Interviewer: The target is a YbaB/EbfC family nucleoid-associated protein from Planctomycetota, with this sequence: MFDKLKAATQMAGMLKDLPKLQAKVEEVRARLAHTKVEGSSGGGAVKAVAFCDMRIDSVMLDPSVFRGLSSGSDADRAYANRLVADAVNDALTRARALMADEVGRAASDSGINLPAGLIDKFT

The starting nanobody, numbered sequentially like the target, is: QVQLQESGGGLVQAGGSLRLSCTASGRTSSTYAMGWFRQAPGKEREFVATVHWRFDFTDYADSVKGRFTISRDNAKNTVYLQMNSLKPEDTAVYYCAATDSYGPFREGDVDYWGQGTQVTVSS

Folding the sequences together gives this model.
């Protein structure tokens, strides 16, 4: 019936809360700046650690990967290279998810009511 | 489409041993990883062990290290979990799981699940 009026009222409320949300995002980012998140690939044969500010701390290859590479096979090298990329991307995905979760939790605790999809836009 | 069939569950006294088997059938890939998860009553399903086909990589949950051994027979497309020194805390439904060769071995990334086999360890 008057869904457009409800949407306009929600929009006005969200615009009023934007500075508060931005401040909350910066608080969360500062708190999480040195927080580490681990990703992996190949069942754990390669692991990567990312910071929640999207920097990579380290990549760790299990000794079995190095032994597998001693064969000199191009196929084994391509496989190992992909495992490294996938582990890094897994770590970054998890770091982004943690940031989004923490921002959402902080916003909810502060009474800021945002659609879930919009939270991803601030993180 | 991969189908996983577990066998070898049952009732055993504390300190005893069991060997689980999981055979993969249907469309197979020489690159998928296989392993085991378990779920005790009232708890979340947890990782137990995984074996990787390419780099001879294995991994175990801390709670089972030294007691459980995972192995693979590529000719039979079968993974085995040798469970020794069983404790009542090992009582659970054990699920065989398979993922593609590049993914992490986490519950949310499992592509195929078996139906589960009950392991009960009496004190």
């Amino acid at each position: 019936m008057f869904d457009k009026l409800k949407a306009a009222t929600q929009m006005a409320g969200m615009l009023k809360d934007l500075p508060k949300l931005q401040a909350k995002v910066e608080e969360v980012r500062a708190r999480l700046a040195h927080t580490k998140v681990e990703g992996s690939s190949g069942g754990g044969a390669v692991k990567a650690v990312a910071f929640c500010d999207m920097r990579i701390d380290s990549v760790m290859l299990d000794p079995s990967v190095f032994r597998g590479l001693s064969s000199g096979s191009d196929a084994d090298r391509a496989y190992a290279n992909r495992l490294v990329a996938d582990a890094v991307n897994d770590a970054l995905t998890r770091a982004r998810a943690l940031m989004a979760d923490e921002v959402g939790r902080a916003a909810s605790d502060s009474g800021i009511n945002l659609p879930a999809g919009l939270i991803d836009k601030f993180t | 489409q991969v189908q996983l069939q577990e066998s070898g569950g049952g009732l055993v006294q504390a300190g005893g041993s069991l060997r689980l088997s999981c055979t993969a059938s249907g469309r197979t890939s020489s690159t998928y990883a296989m392993g085991w998860f378990r779920q005790a009553p009232g708890k979340e399903r947890e990782f137990v062990a995984t074996v990787h086909w390419r780099f001879d990589f294995t991994d175990y949950a801390d709670s089972v290290k030294g007691r459980f051994t995972i192995s693979r027979d590529n000719a039979k497309n079968t993974v085995y979990l040798q469970m020794n020194s069983l404790k009542p805390e090992d009582t659970a439904v054990y699920y065989c799981a398979a993922t593609d060769s590049y993914g992490p071995f986490r519950e949310g990334d499992v592509d195929y699940w078996g139906q589960g086999t009950q392991v009960t360890v009496s004190s």

Designer: Every structure and binding outcome here is computed rather than measured.

Interviewer: In the first step, do the binder swaps Gly103Arg, Phe105Leu and Val110Ala give the target a stronger partner?

Designer: No, a far weaker one is predicted. In the binder's CDR3 loop, Gly103 makes backbone hydrogen bonds with target Gly42 and Gly43, Phe105 rests against that Gly43, and Val110 has no steady contact. Arginine may crowd this close approach, but the variant cannot be placed reliably. The start remains the parent sequence, which changes only when a step improves on it.

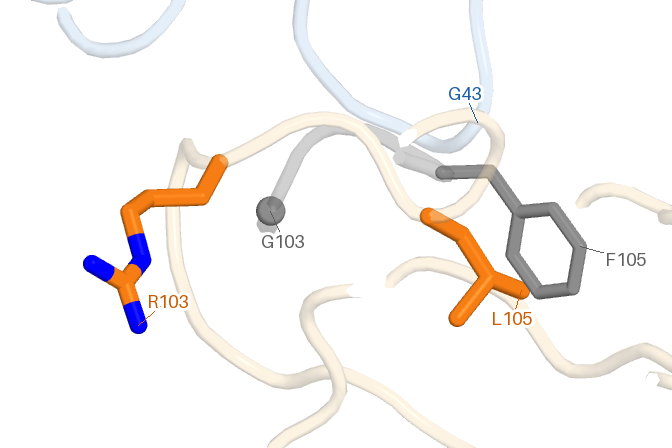
Gly103Arg and Phe105Leu near target Gly43, with old side chains gray, new ones orange and target residues blue. Throughout, dashed lines are the polar contacts of just the one model drawn; the discussion ignores those that don't recur across predictions.

Interviewer: How would Phe57Val, Phe105Tyr and Arg106Asn change the interaction?

Designer: They are predicted to weaken it greatly. The binder's Phe57, in CDR2, covers target Gly43, Gly44, Ala45 and Asp62, and its Arg106 forms a salt bridge with target Asp90. Valine covers less and asparagine has no charge, so either could matter, though the new binding position is uncertain.

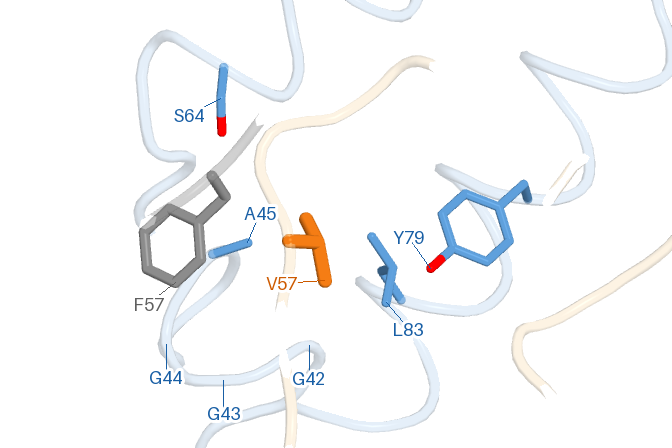
Phe57Val beside target Gly42 through Ala45.

Interviewer: Do Tyr102Glu and Pro104Val raise, lower or preserve binding?

Designer: They lower it in the prediction. Binder Tyr102 lies against target Tyr79, Arg82 and Leu83, while Pro104 only grazes the surface. Burying a charge or losing proline's rigidity might be costly, but no dependable arrangement emerges to tell us.

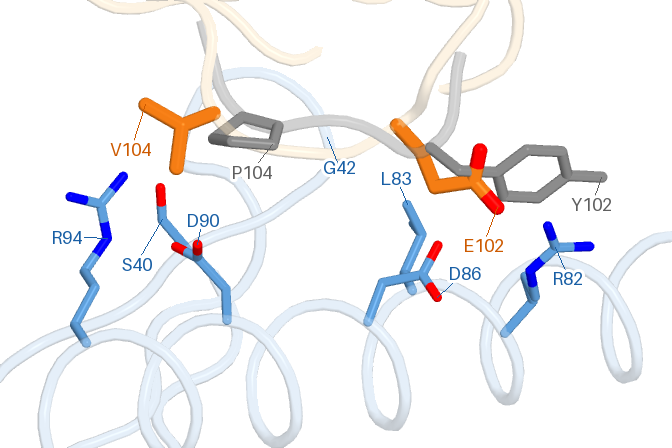
Tyr102Glu and Pro104Val near target Gly42, Arg82, Leu83 and Asp86.

Interviewer: True or false: Tyr102Gly, Gly103Arg and Phe105Leu strengthen binding.

Designer: False; predicted binding gets weaker, and the placement is again unclear. The last two swaps also appear in the first step, which casts suspicion on that pair and leaves the effect of glycine at binder position 102 open.

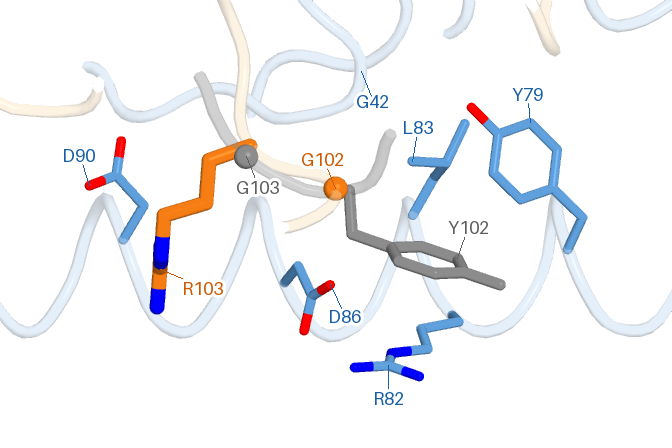
Tyr102Gly and Gly103Arg, laid onto the parent's pose, near target Gly42, Arg82 and Asp86.

Interviewer: What would you anticipate from His52Leu with Tyr102Gly?

Designer: A large predicted improvement, and this becomes the parent sequence. In CDR2, His52 touches target Gly42 and hydrogen-bonds to target Tyr79. Leucine gives up that bond but reaches target Ala45 and Leu83, a greasy patch that suits it. Binder Gly102 keeps the backbone bond to target Gly42 and adds one to target Asp86. Meanwhile Tyr32, in the binder's CDR1, settles against target Tyr79 and Arg82, perhaps using the vacated space. The two swaps share the credit.

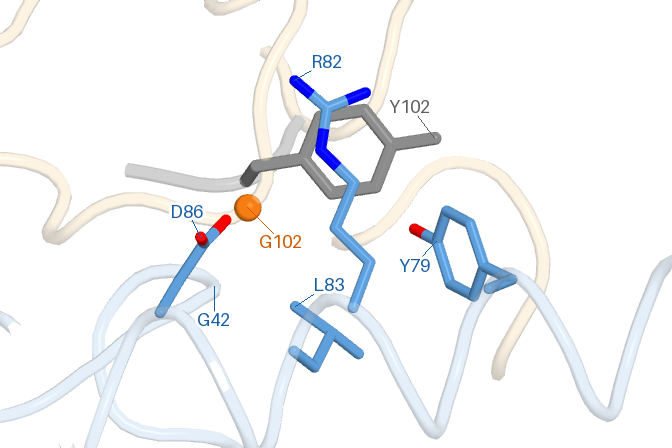
Tyr102Gly among target Gly42, Tyr79, Arg82, Leu83 and Asp86.

Interviewer: Is the effect of Leu52Pro, Arg54Leu and Phe55Ile on affinity positive, negative or null?

Designer: Strongly negative, as modelled. Pro52 retains only target Gly42, and Leu54 cannot make arginine's salt bridge to target Asp76. Binder Phe55 fills a patch formed by target Val65, Gly68, Asp76, Tyr79, Ala80 and Leu83; of these, isoleucine keeps just Tyr79 and Leu83. New contacts elsewhere, including with target Ser64, apparently fail to compensate.

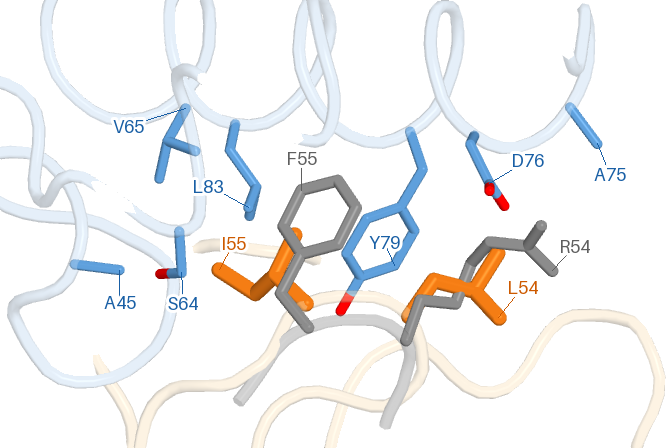
Phe55Ile and Arg54Leu near target Val65, Asp76, Tyr79 and Leu83.

Interviewer: Do Gly103Thr and Arg106Tyr make a stronger partner than the parent sequence?

Designer: No, the prediction is a weaker one. Binder Thr103 loses the backbone bond to target Gly42, possibly because a branched side chain restricts the loop. Binder Tyr106 hydrogen-bonds to target Arg94 and relieves the nearness of two positive charges, but sacrifices the salt bridge to target Asp90.

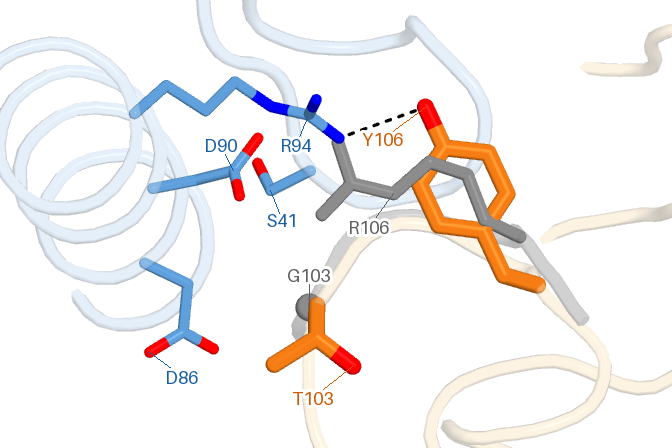
Gly103Thr and Arg106Tyr near target Ser41, Asp86, Asp90 and Arg94.

Interviewer: How would Phe55Tyr with Arg106Tyr change the interaction?

Designer: It would be much weaker, by the prediction. Binder Tyr106 makes the same trade as before. Binder Tyr55 keeps most of phenylalanine's contacts and hydrogen-bonds to the backbone of target Asp76, so the contacts alone don't explain so large a drop. Burying the hydroxyl may cost more than its bond repays.

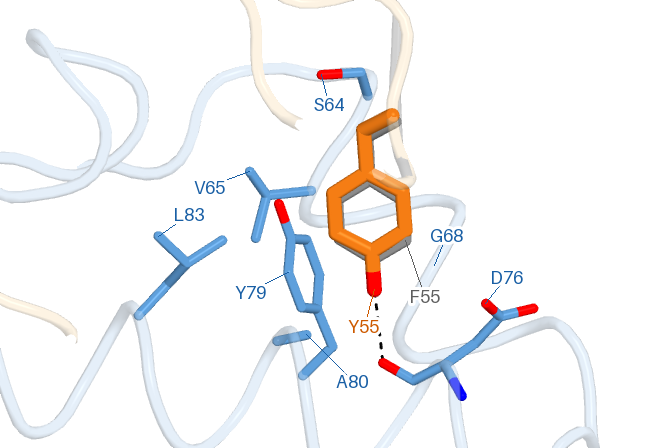
Phe55Tyr among target Val65, Gly68, Asp76, Tyr79 and Leu83.

Interviewer: Do Arg54Tyr, Phe55Tyr and Ser101Gly raise, lower or preserve binding?

Designer: They lower predicted binding sharply, leaving no trustworthy placement. Binder Ser101 only brushes target Arg82 and Asp86, so I suspect the CDR2 swaps more: they remove the charge facing target Asp76 and again add a hydroxyl to a largely nonpolar site.

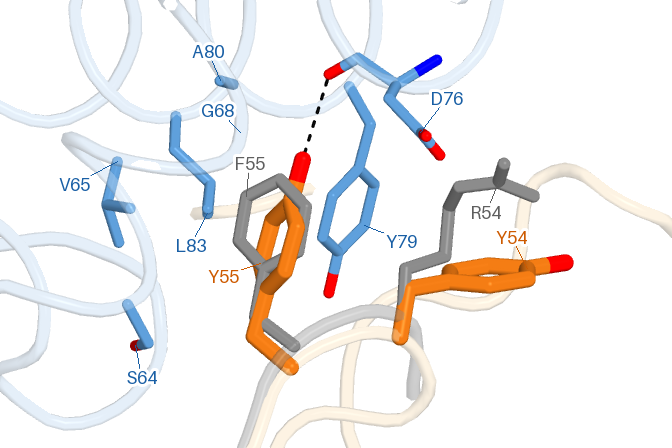
Phe55Tyr and Arg54Tyr near target Val65, Asp76 and Tyr79.

Interviewer: True or false: Thr31Ile, Asp59Ser and Gly103Asn strengthen binding.

Designer: True, predicted binding improves, and all three enter the parent sequence. Binder Ser59 hydrogen-bonds to the backbone of target Gly43, which the aspartate only skims. Binder Asn103 preserves the backbone bond to target Gly42, plausibly because asparagine tolerates turn shapes that usually call for glycine. Next door, Pro104 gains a backbone bond to target Gly43 and contact with target Ser40. Binder position 31 has no steady contact either way, and no swap's share is isolated.

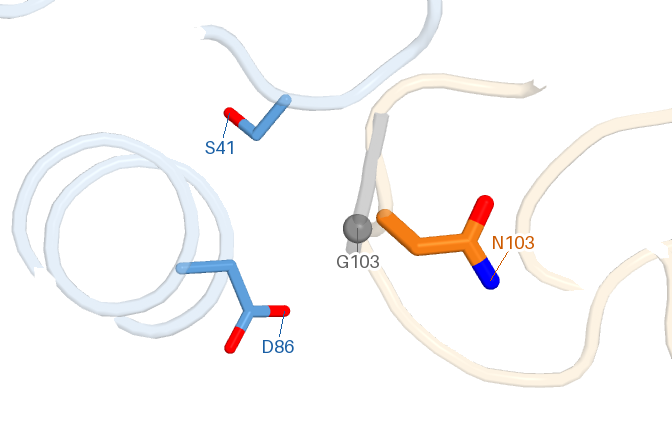
Gly103Asn near target Ser41 and Asp86.

Interviewer: What would you anticipate from Leu52Lys, Phe55Val and Phe105Tyr?

Designer: A steep predicted decline. Binder Leu52 and Phe55 both lean on target Tyr79 and Leu83, whereas Phe105 is now peripheral. Lysine brings charge to that nonpolar surface and valine offers less to cover it. That is inference, since the variant finds no convincing position.

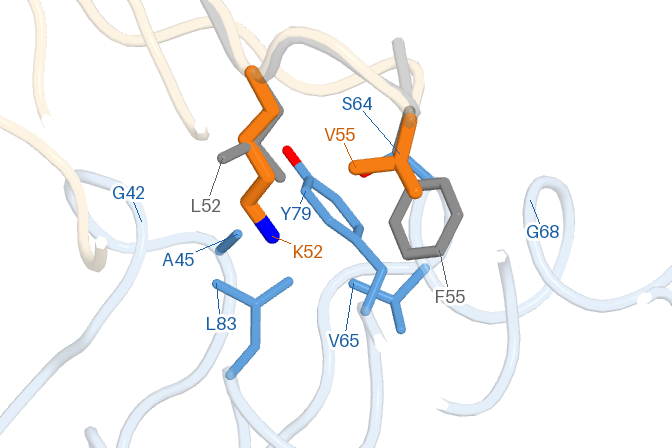
Phe55Val and Leu52Lys, laid onto the parent's pose, near target Ala45, Val65, Tyr79 and Leu83.

Interviewer: Is the effect of Phe55Val with Ser59Tyr positive, negative or null?

Designer: Strongly negative for computed affinity. Binder Val55 reaches only target Ser64 and Tyr79, and Tyr59 loses serine's bond to target Gly43. The changes spread: binder Arg54 and Asn103 lose backbone hydrogen bonds, while its Tyr32 and Asp100 gain contacts. The binder seems to shift into a poorer fit.

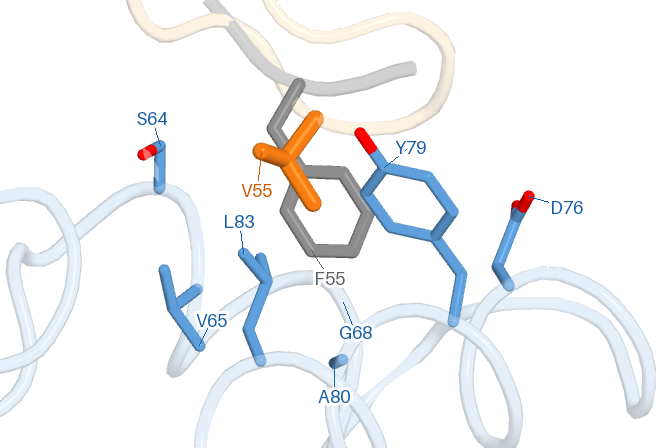
Phe55Val near target Ser64, Val65, Tyr79 and Leu83.

Interviewer: Do Phe55Tyr and Ser59Gly give the target a stronger partner?

Designer: No, a much weaker one is expected, with its position unresolved. Glycine lacks the hydroxyl that binder Ser59 offers target Gly43. Tyrosine at binder position 55 has now accompanied large predicted losses with different companions, suggesting that even this conservative swap is unwelcome.

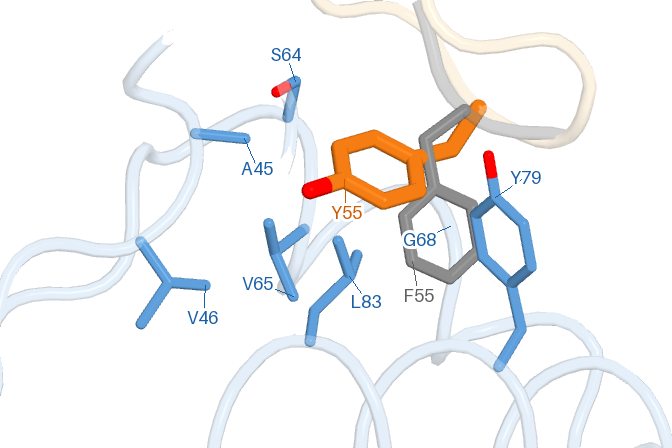
Phe55Tyr, laid onto the parent's pose, near target Val65, Gly68, Tyr79 and Leu83.

Interviewer: How would Arg54Tyr and Arg106Glu change the interaction?

Designer: They would weaken it markedly in the model. Binder Tyr54 still touches target Tyr79 but loses the salt bridge to target Asp76. Binder Glu106 might seem a match for target Arg94, yet it makes no steady contact, and target Asp90 could repel it. Both aspartates lose their positive partners.

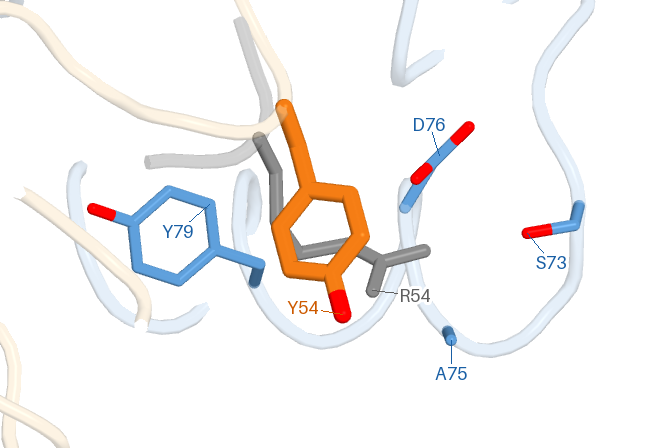
Arg54Tyr near target Ala75, Asp76 and Tyr79.

Interviewer: Do Phe55Ser, Phe57Thr and Pro104Phe raise, lower or preserve binding?

Designer: They lower it greatly in the prediction, and the complex is poorly defined. Small polar groups probably cannot replace the two broad CDR2 rings. Phenylalanine may also disturb the turn where binder Pro104 fits against target Ser40 and Asp90.

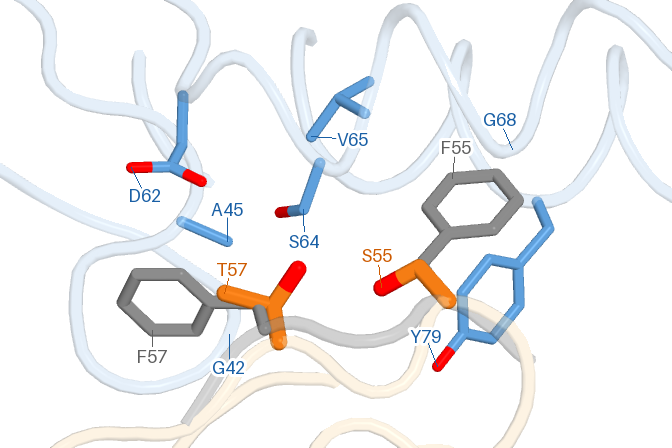
Phe55Ser and Phe57Thr, laid onto the parent's pose, near target Ala45, Asp62, Val65 and Tyr79.

Interviewer: True or false: Thr99Leu, Gly102Tyr and Phe105Leu strengthen binding.

Designer: False; modelled binding weakens. Neither new leucine holds a steady contact. The restored binder Tyr102 presses against target Asp86 but lacks glycine's backbone bonds, and binder Asn103 and Pro104 lose theirs to target Gly42 and Gly43. This suggests that glycine lets CDR3 lie close, though the leucines could contribute indirectly.

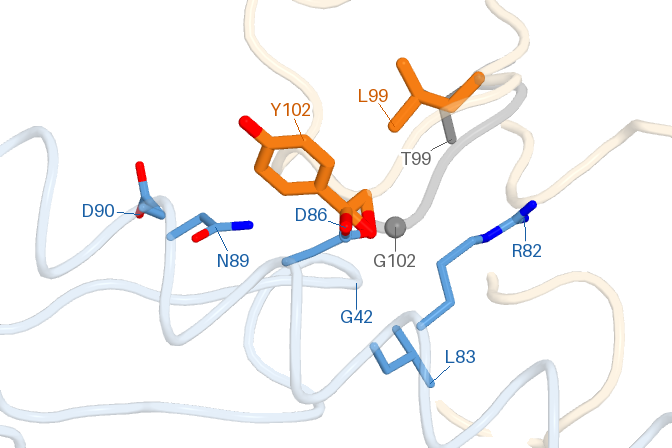
Gly102Tyr and Thr99Leu, with target Gly42, Arg82, Leu83 and Asp86.

Interviewer: What would you anticipate from Tyr32Phe, Leu52Phe and Phe57Tyr?

Designer: A large predicted decline, with no reliable view of the new contacts. Binder Tyr32 adjoins target Tyr79 and Arg82, while binder Leu52 and Phe57 meet at target Ala45. Extra bulk at 52 or 57 may overfill that spot, but the missing hydroxyl at 32 cannot be ruled out.

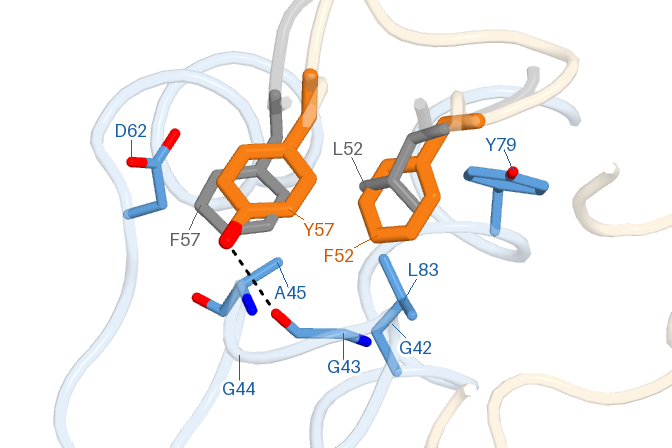
Phe57Tyr and Leu52Phe near target Gly42 through Ala45, Tyr79 and Leu83.

Interviewer: Is the effect of Phe55Leu, Phe57Leu and Pro104Tyr positive, negative or null?

Designer: Strongly negative for predicted affinity, and the placement is doubtful. Leucine is greasy but lacks the flat face that phenylalanine lays over the target's glycines, so shape may matter as well as hydrophobicity. Losing binder Pro104 is another possible cause.

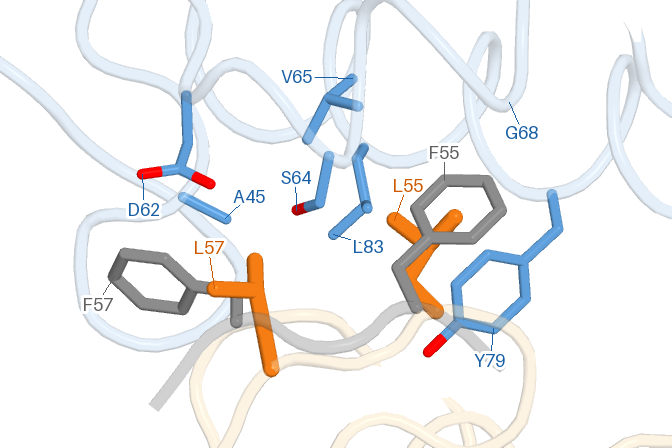
Phe55Leu and Phe57Leu near target Ala45, Val65, Gly68 and Tyr79.

Interviewer: Which design comes out best overall?

Designer: The one carrying Thr31Ile, His52Leu, Asp59Ser, Tyr102Gly and Gly103Asn. It is predicted to bind far better than the start, with moderate confidence in its interface: QVQLQESGGGLVQAGGSLRLSCTASGRTSSIYAMGWFRQAPGKEREFVATVLWRFDFTSYADSVKGRFTISRDNAKNTVYLQMNSLKPEDTAVYYCAATDSGNPFREGDVDYWGQGTQVTVSS

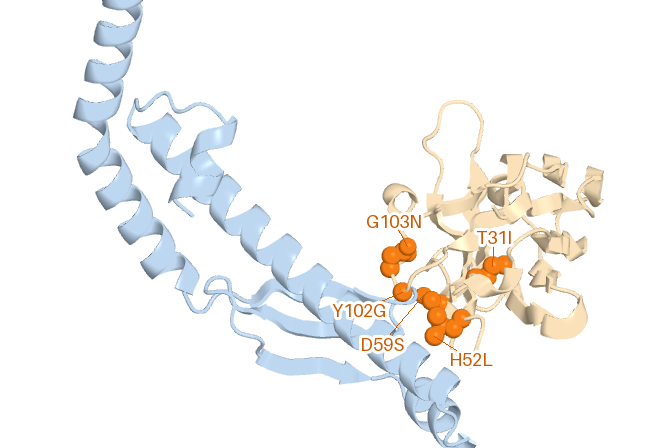
The final complex, target pale blue and binder pale orange, with side chains that differ from the start as orange spheres.

Interviewer: What does this target want from a binder?

Designer: The predictions favor nonpolar cover for the helical surface around target Tyr79 and Leu83 and the neighboring Ala45. Binder Leu52, Phe55 and Phe57 provide it, with Tyr32 alongside. They also favor positive charges at binder 54 and 106, facing target Asp76 and Asp90, and the final design pairs binder Asp56 with target Arg67.

The target's loop at Gly42 and Gly43 offers exposed backbone. It appears best served by a small hydrogen-bonding side chain at binder 59 and a close-fitting CDR3 turn of Gly102, Asn103 and Pro104.

Because the swaps come in groups, the individual preferences are inferred. With that limit, the predictions argue against replacing Phe55 or Phe57, even conservatively, against dropping either arginine, against charge or a large ring at 52, and against crowding the CDR3 turn.